# Designing a minibinder for translation initiation factor IF-3

Target, IF-3 from Bacillota (possibly a single domain): MFTRRFFCGGVIIKELLINEEIRAKDVRLIDAEGNQIGVVPISRALEMANEKKLDLVNISPNANPPVCKILDYGKYRYDSLKKEKESRKNKKL

Starting binder, 91 residues: SLSPAEENLMIDILVLLMDVRFGLSLTQQEELRKALEGVKTGDELIAVVKKVGGDSISDKLINKLRKKADKVTNPEVLKNAIDMHINAVAN

Predicted structure:
């Protein structure tokens, strides 16, 4: 299992696997509202995420089956980076 | 060897912890991961989340987490949810 990392502004950013990057036959699916749908085929989970125009995100890669949640991953990344940049801008000696 | 109900509670807590994480800065996310390592009870979990998250965590999210944590009678449920959270973001 590989977890991607990259450096942005001196911060280590860990990328979660999303959508077609998820290499499992079945996933435990959590919908956008946080309800447990249950264990479903990956194709079903991807279909449900696409219907909401959101992403399927693996939030527990070590679980079997992996636990995946439907959410806007781009917004998550943007918000996390924005909050970190604001924290660094306010930092002082 | 969790029952189906215990597994569902464990997953609910994991999801709420990831919702907490998603509302934090990257620095706060690492602070949360470290602080969670010592947590054994629901009261400790809530205290850690409030301490690390401060104003970043809504009262609504805290209340949801508290409701689920209060249902835990088997301590393995909380331990496993925390371990799954920590491992999702480690290395």
């Amino acid at each position: 299992m590989f977890t991607r990392r990259f450096f942005c502004g001196g911060v280590i950013i860990k990328e979660l696997l999303i959508n077609e990057e998820i290499r499992a036959k079945d996933v435990r699916l959590i919908d956008a509202e946080g309800n447990q749908i249950g264990v479903v085929p990956i194709s079903r989970a991807l279909e449900m995420a696409n219907e909401k125009k959101l992403d399927l995100v693996n939030i527990s890669p070590n679980a079997n089956p992996p636990v995946c949640k439907i959410l806007d991953y781009g917004k998550y990344r943007y918000d996390s980076l924005k909050k970190e940049k604001e924290s660094r801008k306010n930092k002082k000696l | 060897s969790l029952s189906p109900a215990e597994e569902n509670l464990m997953i609910d807590i994991l999801v709420l912890l990831m919702d907490v994480r998603f509302g934090l800065s990257l620095t706060q996310q690492e602070e949360l991961r470290k602080a969670l390592e010592g947590v054994k009870t629901g009261d400790e979990l809530i205290a850690v989340v409030k301490k690390v998250g401060g104003d970043s965590i809504s009262d609504k999210l805290i209340n949801k987490l508290r409701k689920k944590a209060d249902k835990v009678t088997n301590p393995e449920v909380l331990k496993n949810a925390i371990d799954m959270h920590i491992n999702a973001v480690a290395n």

The target's site includes strand residues R28, I30, V67, K69 and L71, loop residues L16, Q36 and I59 through A63, and helical residues Y76, K83 and E84. The binder lays helix 1 across this surface, with further contacts from helices 2 and 5 and a loop.

All structures and binding effects here are computed, and none is measured. Each mutant is made from and compared with the parent, the best design up to that point.

## Helices 1 and 5 across the site

Q: What do the binder mutations A88I and N91T do together?

A: They bring a large predicted loss. In helix 5, A88 grazes target L16, I59, S60 and P61, while I88 brushes only L16 and P61. Terminal position 91 stays at the fringe, trading target T3 for K14. A branched side chain may fit poorly at 88, but such faint contacts explain little.

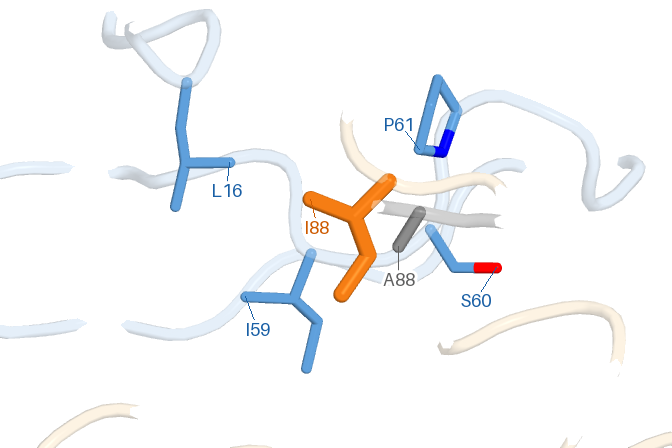
A88I beside target L16, I59, S60 and P61, with the old side chain gray, the new one orange and target residues blue. Only one of the repeated predictions is pictured each time, with dashes for its possible hydrogen bonds; the text follows the consensus of the predictions, so the two can differ.

Q: How does L14F, in helix 1, compare?

A: Predicted affinity is higher, and this mutant becomes the parent. L14 rests against target V67, whereas F14 also reaches I59 and S60. The broader ring probably covers this largely nonpolar patch more fully. Binder F22, M84 and N87 also gain contacts, while helix 2 loses its hold on target S80.

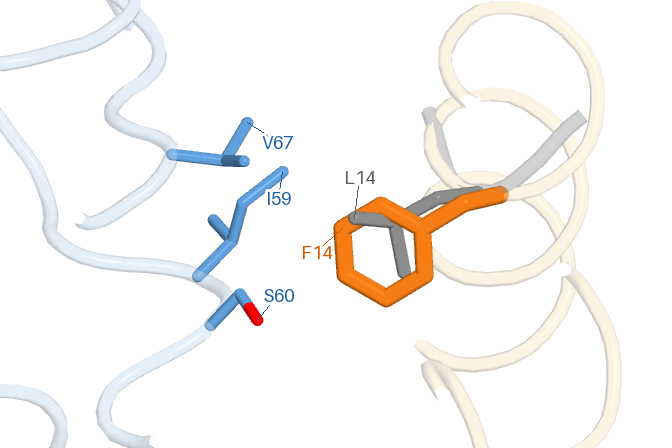
L14F with target I59, S60 and V67.

Q: What follows from F22S with A90I?

A: The pair is computed to be unfavorable. F22, in helix 1, lies against target L16, I59 and Y76, and serine keeps only Y76. Position 90, in helix 5, skims target K14 either way. Reduced cover of L16 and I59 is a plausible cause, though neither mutation is tested alone.

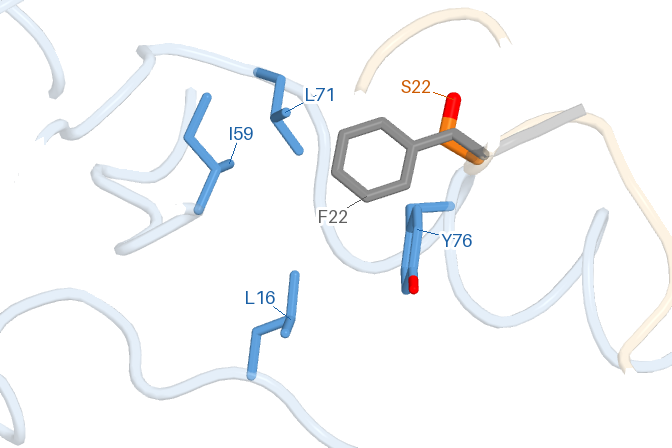
F22S with target L16, I59, L71 and Y76.

Q: How does D19Y fare alongside N91V?

A: The mutant is far inferior by the score, and its placement on the target is uncertain. In the parent, D19 in helix 1 forms a salt bridge with target K69, and N91 hydrogen-bonds to target R5. Tyrosine lacks the charge and valine the polar group, so either change could be responsible.

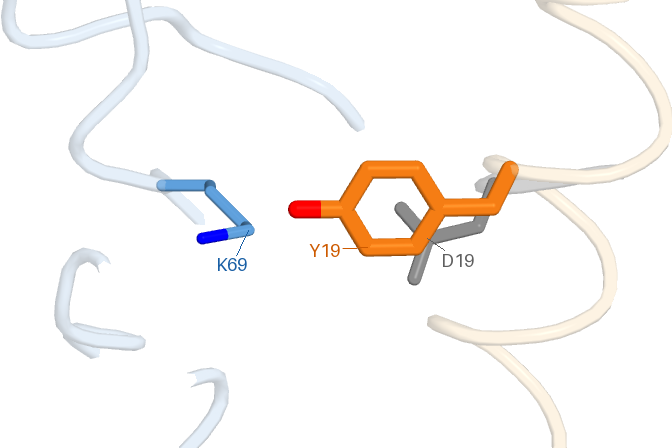
D19Y with target K69.

Q: What is the effect of I11F, in helix 1?

A: It is computed to be strongly unfavorable. I11 sits against target R28 and Q36, while F11 meets R28 and V67. Binder E7 loses its salt bridge to R28, and binder M84 loses contact with V67. The ring seems too bulky here, disturbing the contacts around it.

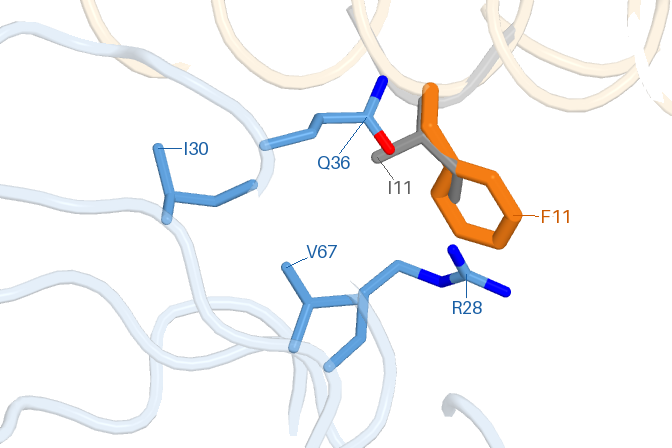
I11F with target R28, I30, Q36 and V67.

Q: What happens with G23K and N87D?

A: The result is a predicted gain, and both mutations pass into the parent. Position 23, in helix 1, only grazes target K83 before and after. In helix 5, N87's backbone hydrogen bond to target N62 gives way to a side-chain bond and closer contact from D87, although binder M84 and V89 each lose a contact. Aspartate is a good hydrogen-bond acceptor, and lysine favors a helix more than glycine does, so either may help.

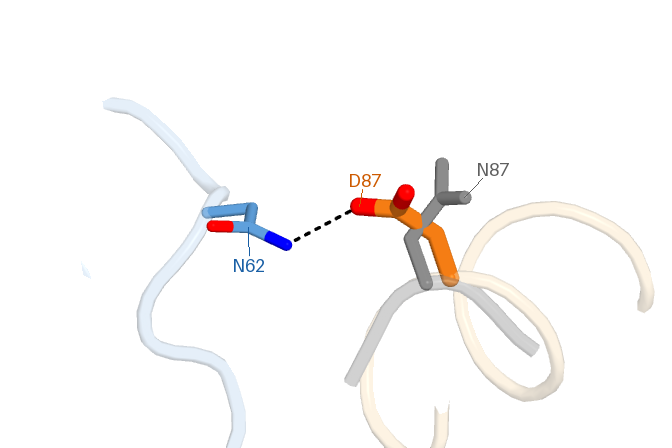
N87D with target N62.

Q: What comes of combining N8I and I11A in helix 1?

A: Predicted affinity is much lower, and no reliable binding position emerges. The parent's N8 makes a backbone hydrogen bond to target Q36, and I11 leans on R28 and Q36. Alanine may be too small to fill that space, but N8I could also contribute.

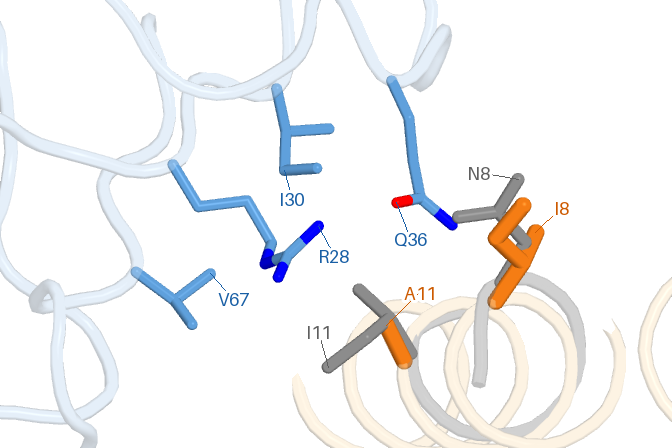
I11A and N8I with target R28, I30, Q36 and V67.

## Helices 1 and 2 and the binder's loops

Q: How do F14H and S56A change matters?

A: Predicted affinity is about the same, so the parent stays. H14 gives up target S60 and V67 but keeps I59 and hydrogen-bonds to its backbone. Binder K23 and T27 gain hydrogen bonds to target K83 and E84, respectively, and loop position 56 has no lasting contact in either form. The new bonds may offset the lost nonpolar cover.

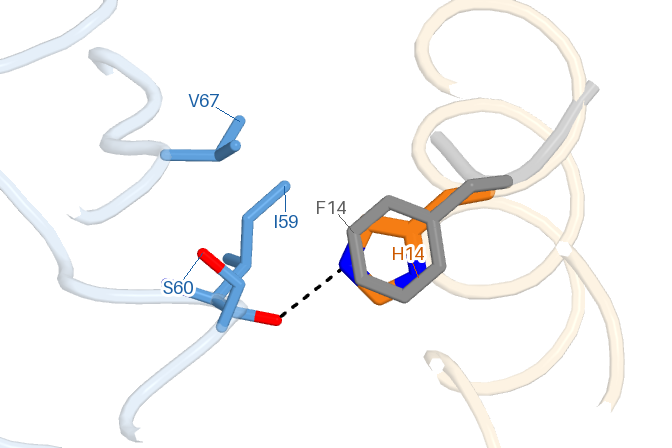
F14H with target I59, S60 and V67.

Q: What does T27V do in helix 2?

A: It is computed to be neutral and is not kept. T27 only brushes target K91, and valine has no persistent partner, while binder N91 picks up target F2. The threonine hydroxyl appears to contribute little.

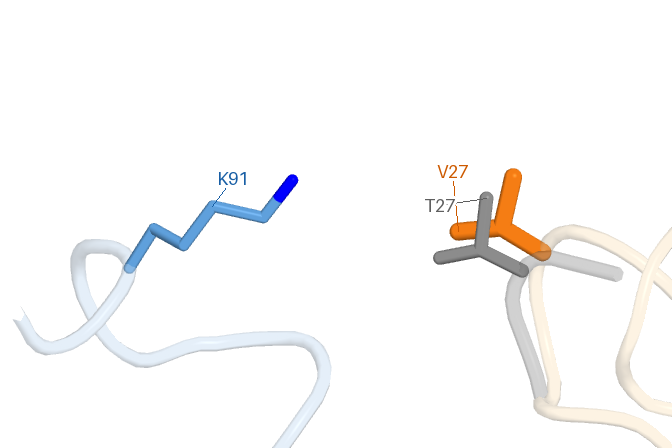
T27V with target K91.

Q: What is the result of F14P with L26V?

A: A large predicted loss follows, with no trustworthy model of the complex. In the parent, F14 covers target I59, S60 and V67, and L26 in helix 2 contacts target E84 and forms a backbone hydrogen bond with it. Proline removes the ring and probably distorts helix 1, though valine's share is unknown.

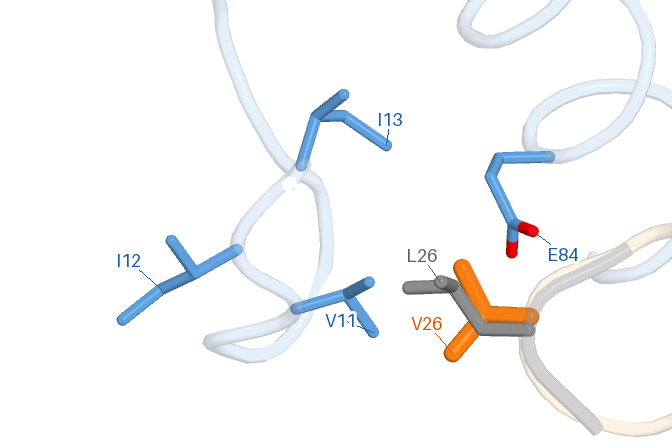
L26V, laid onto the parent's pose, with target V11, I12, I13 and E84.

## Helix 1 along the target's nonpolar patch

Q: How does the pair M18F and F22I perform?

A: It is superior by the score, and both mutations are carried forward. M18 touches only target I59, whereas F18 spans L16, I59 and L71. I22 keeps target Y76 but releases L16 and I59, so the ring at 18 seems to take over that job. Binder M84 and V89 regain their contacts, although binder R21 now lies near the like-charged target K14. Neither mutation can be credited alone.

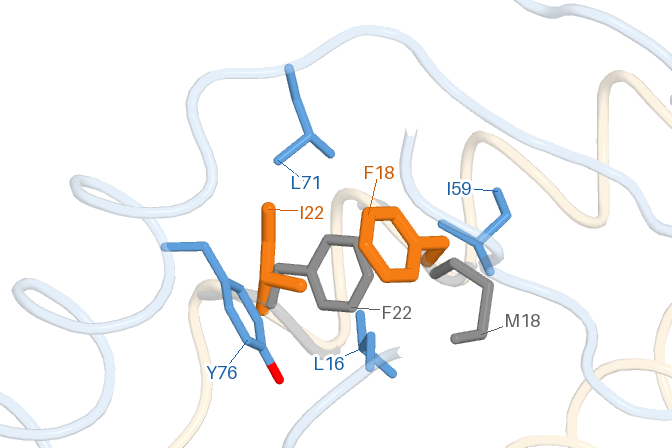
F22I and M18F with target L16, I59, L71 and Y76.

Q: What about F18V with A90G?

A: The combination is computed to be highly unfavorable. V18 retains target I59 but falls short of L16 and L71. G90 loses a faint touch on target K14, and binder S25 and M84 lose contacts too. An underfilled patch is a likely cause, though glycine may also loosen helix 5.

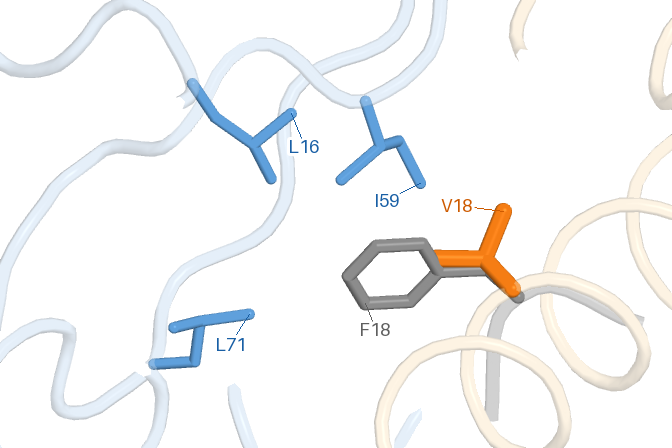
F18V with target L16, I59 and L71.

Q: Where do F18Y and D19E leave the design?

A: Predicted affinity is lower. Y18 holds target I59 and L71 but loses L16, and E19 merely grazes target K69, where D19 forms a salt bridge. The added hydroxyl may suit the nonpolar patch poorly, and the longer acid may misplace its charge. The two effects cannot be separated.

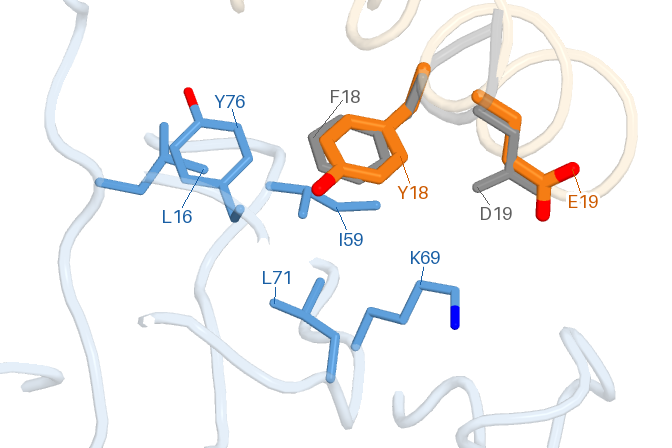
F18Y and D19E with target L16, I59, K69, L71 and Y76.

Q: What does F14T do by itself?

A: This mutant is inferior by the score. Threonine keeps no steady hold on target I59, S60 or V67, and binder S25 and M84 also lose contacts. It is probably too short to reach a surface that leucine, histidine and phenylalanine all touch.

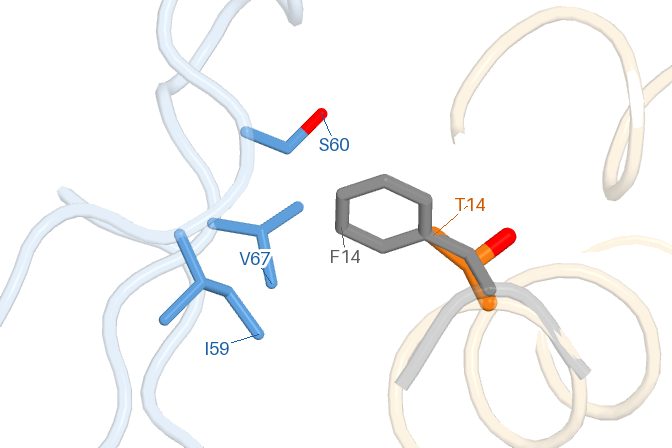
F14T with target I59, S60 and V67.

## The flanks near target E84 and Q36

Q: How does S25Y, in the loop after helix 1, compare?

A: The score is essentially unchanged, and the parent keeps serine. Both residues lie against target K83, and tyrosine adds a hydrogen bond to target E86. That bond probably earns little because water competes well for such polar groups.

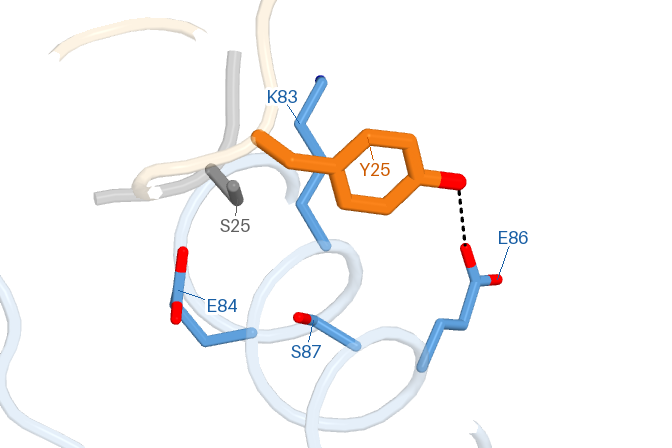
S25Y with target K83, E84, E86 and S87.

Q: What do L26E and K67D do?

A: There is no clear predicted gain or loss, and neither is kept. E26 preserves the backbone hydrogen bond to target E84, but gives up leucine's nonpolar contact with target I12 and E84 and puts two negative charges close together. Binder position 67, in helix 4, has no stable contact either way. The contacts do not explain why this costs so little.

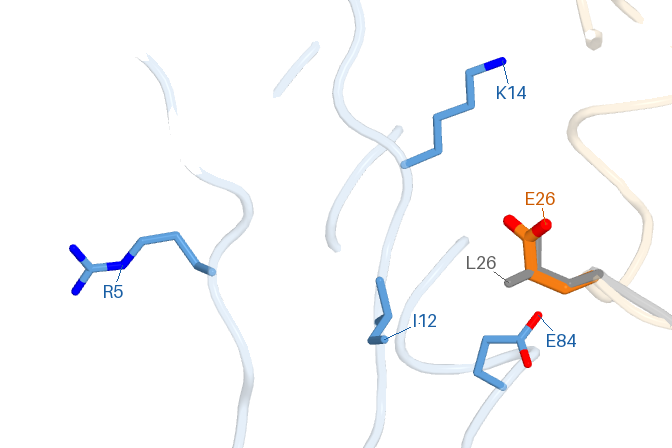
L26E with target R5, I12, K14 and E84.

Q: What is the outcome of N8D with F18M?

A: Predicted affinity is far lower. D8 retains the backbone hydrogen bond to target Q36, while M18 reaches only I59, leaving L16 and L71. With isoleucine now at 22, neither position covers target L16, which may explain why returning to methionine goes poorly. The new charge at 8 could also matter.

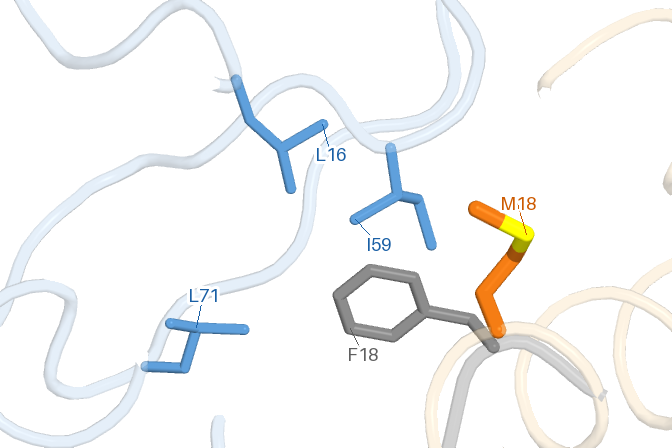
F18M with target L16, I59 and L71.

Q: What does N8H do by itself?

A: It is about level with the parent by the score and is not adopted. H8 keeps the backbone hydrogen bond to target Q36 and also rests against that residue, while binder S25 loses contact with target K83. A bond made through the backbone plausibly leaves some freedom in the side chain.

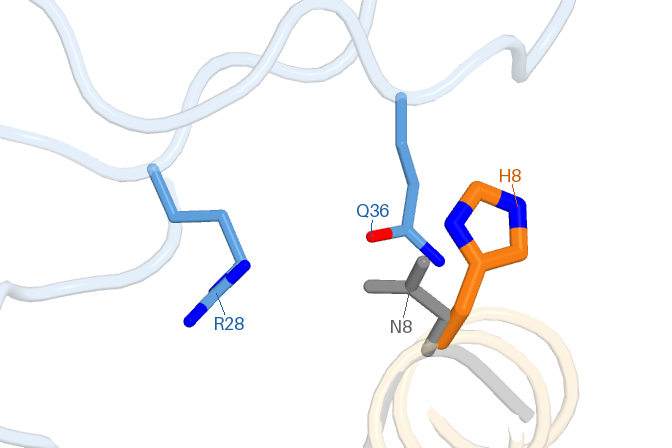
N8H with target R28 and Q36.

## What this target wants

The best design carries L14F, M18F, F22I, G23K and N87D. It is far superior to the start by the score, and its interface is predicted with confidence.

Final binder: SLSPAEENLMIDIFVLLFDVRIKLSLTQQEELRKALEGVKTGDELIAVVKKVGGDSISDKLINKLRKKADKVTNPEVLKNAIDMHIDAVAN

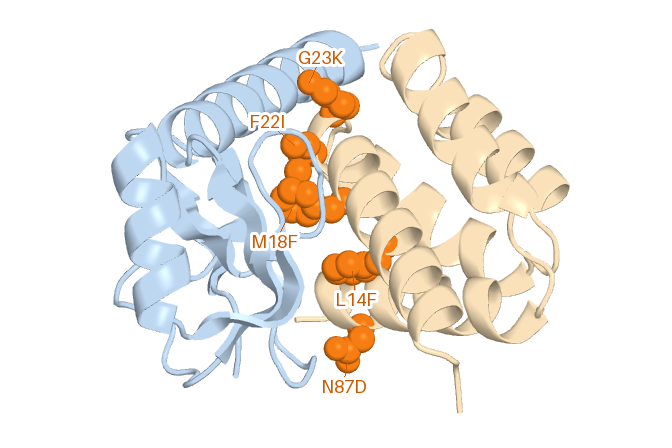
The final complex, with the target pale blue, the binder pale orange and side chains that differ from the start as orange spheres.

The predictions favor a binder whose helix 1 covers the target's nonpolar patch with two rings: F14 over target I59, S60 and V67, and F18 over L16, I59 and L71. The evidence is most direct at 14, where phenylalanine improves on leucine and threonine by itself. Histidine also appears tolerated there. With F18 present, isoleucine at 22 suffices against target Y76. Position 11 favors a medium-sized aliphatic side chain such as isoleucine beside target R28 and Q36.

Around this core, the favored design keeps salt bridges from binder E7 to target R28 and from binder D19 to target K69, plus a hydrogen bond from binder D87 to target N62. Binder positions 25, 26 and 27 accept some variation, and 8 accepts histidine, all without a predicted gain.

The predictions argue against a bulky ring at binder position 11 and a short side chain at 14. Less certainly, because these mutations come in pairs, they also disfavor proline at 14, alanine at 11, smaller or more polar residues at 18, replacing D19, isoleucine at 88, and leaving target L16 uncovered by both 18 and 22.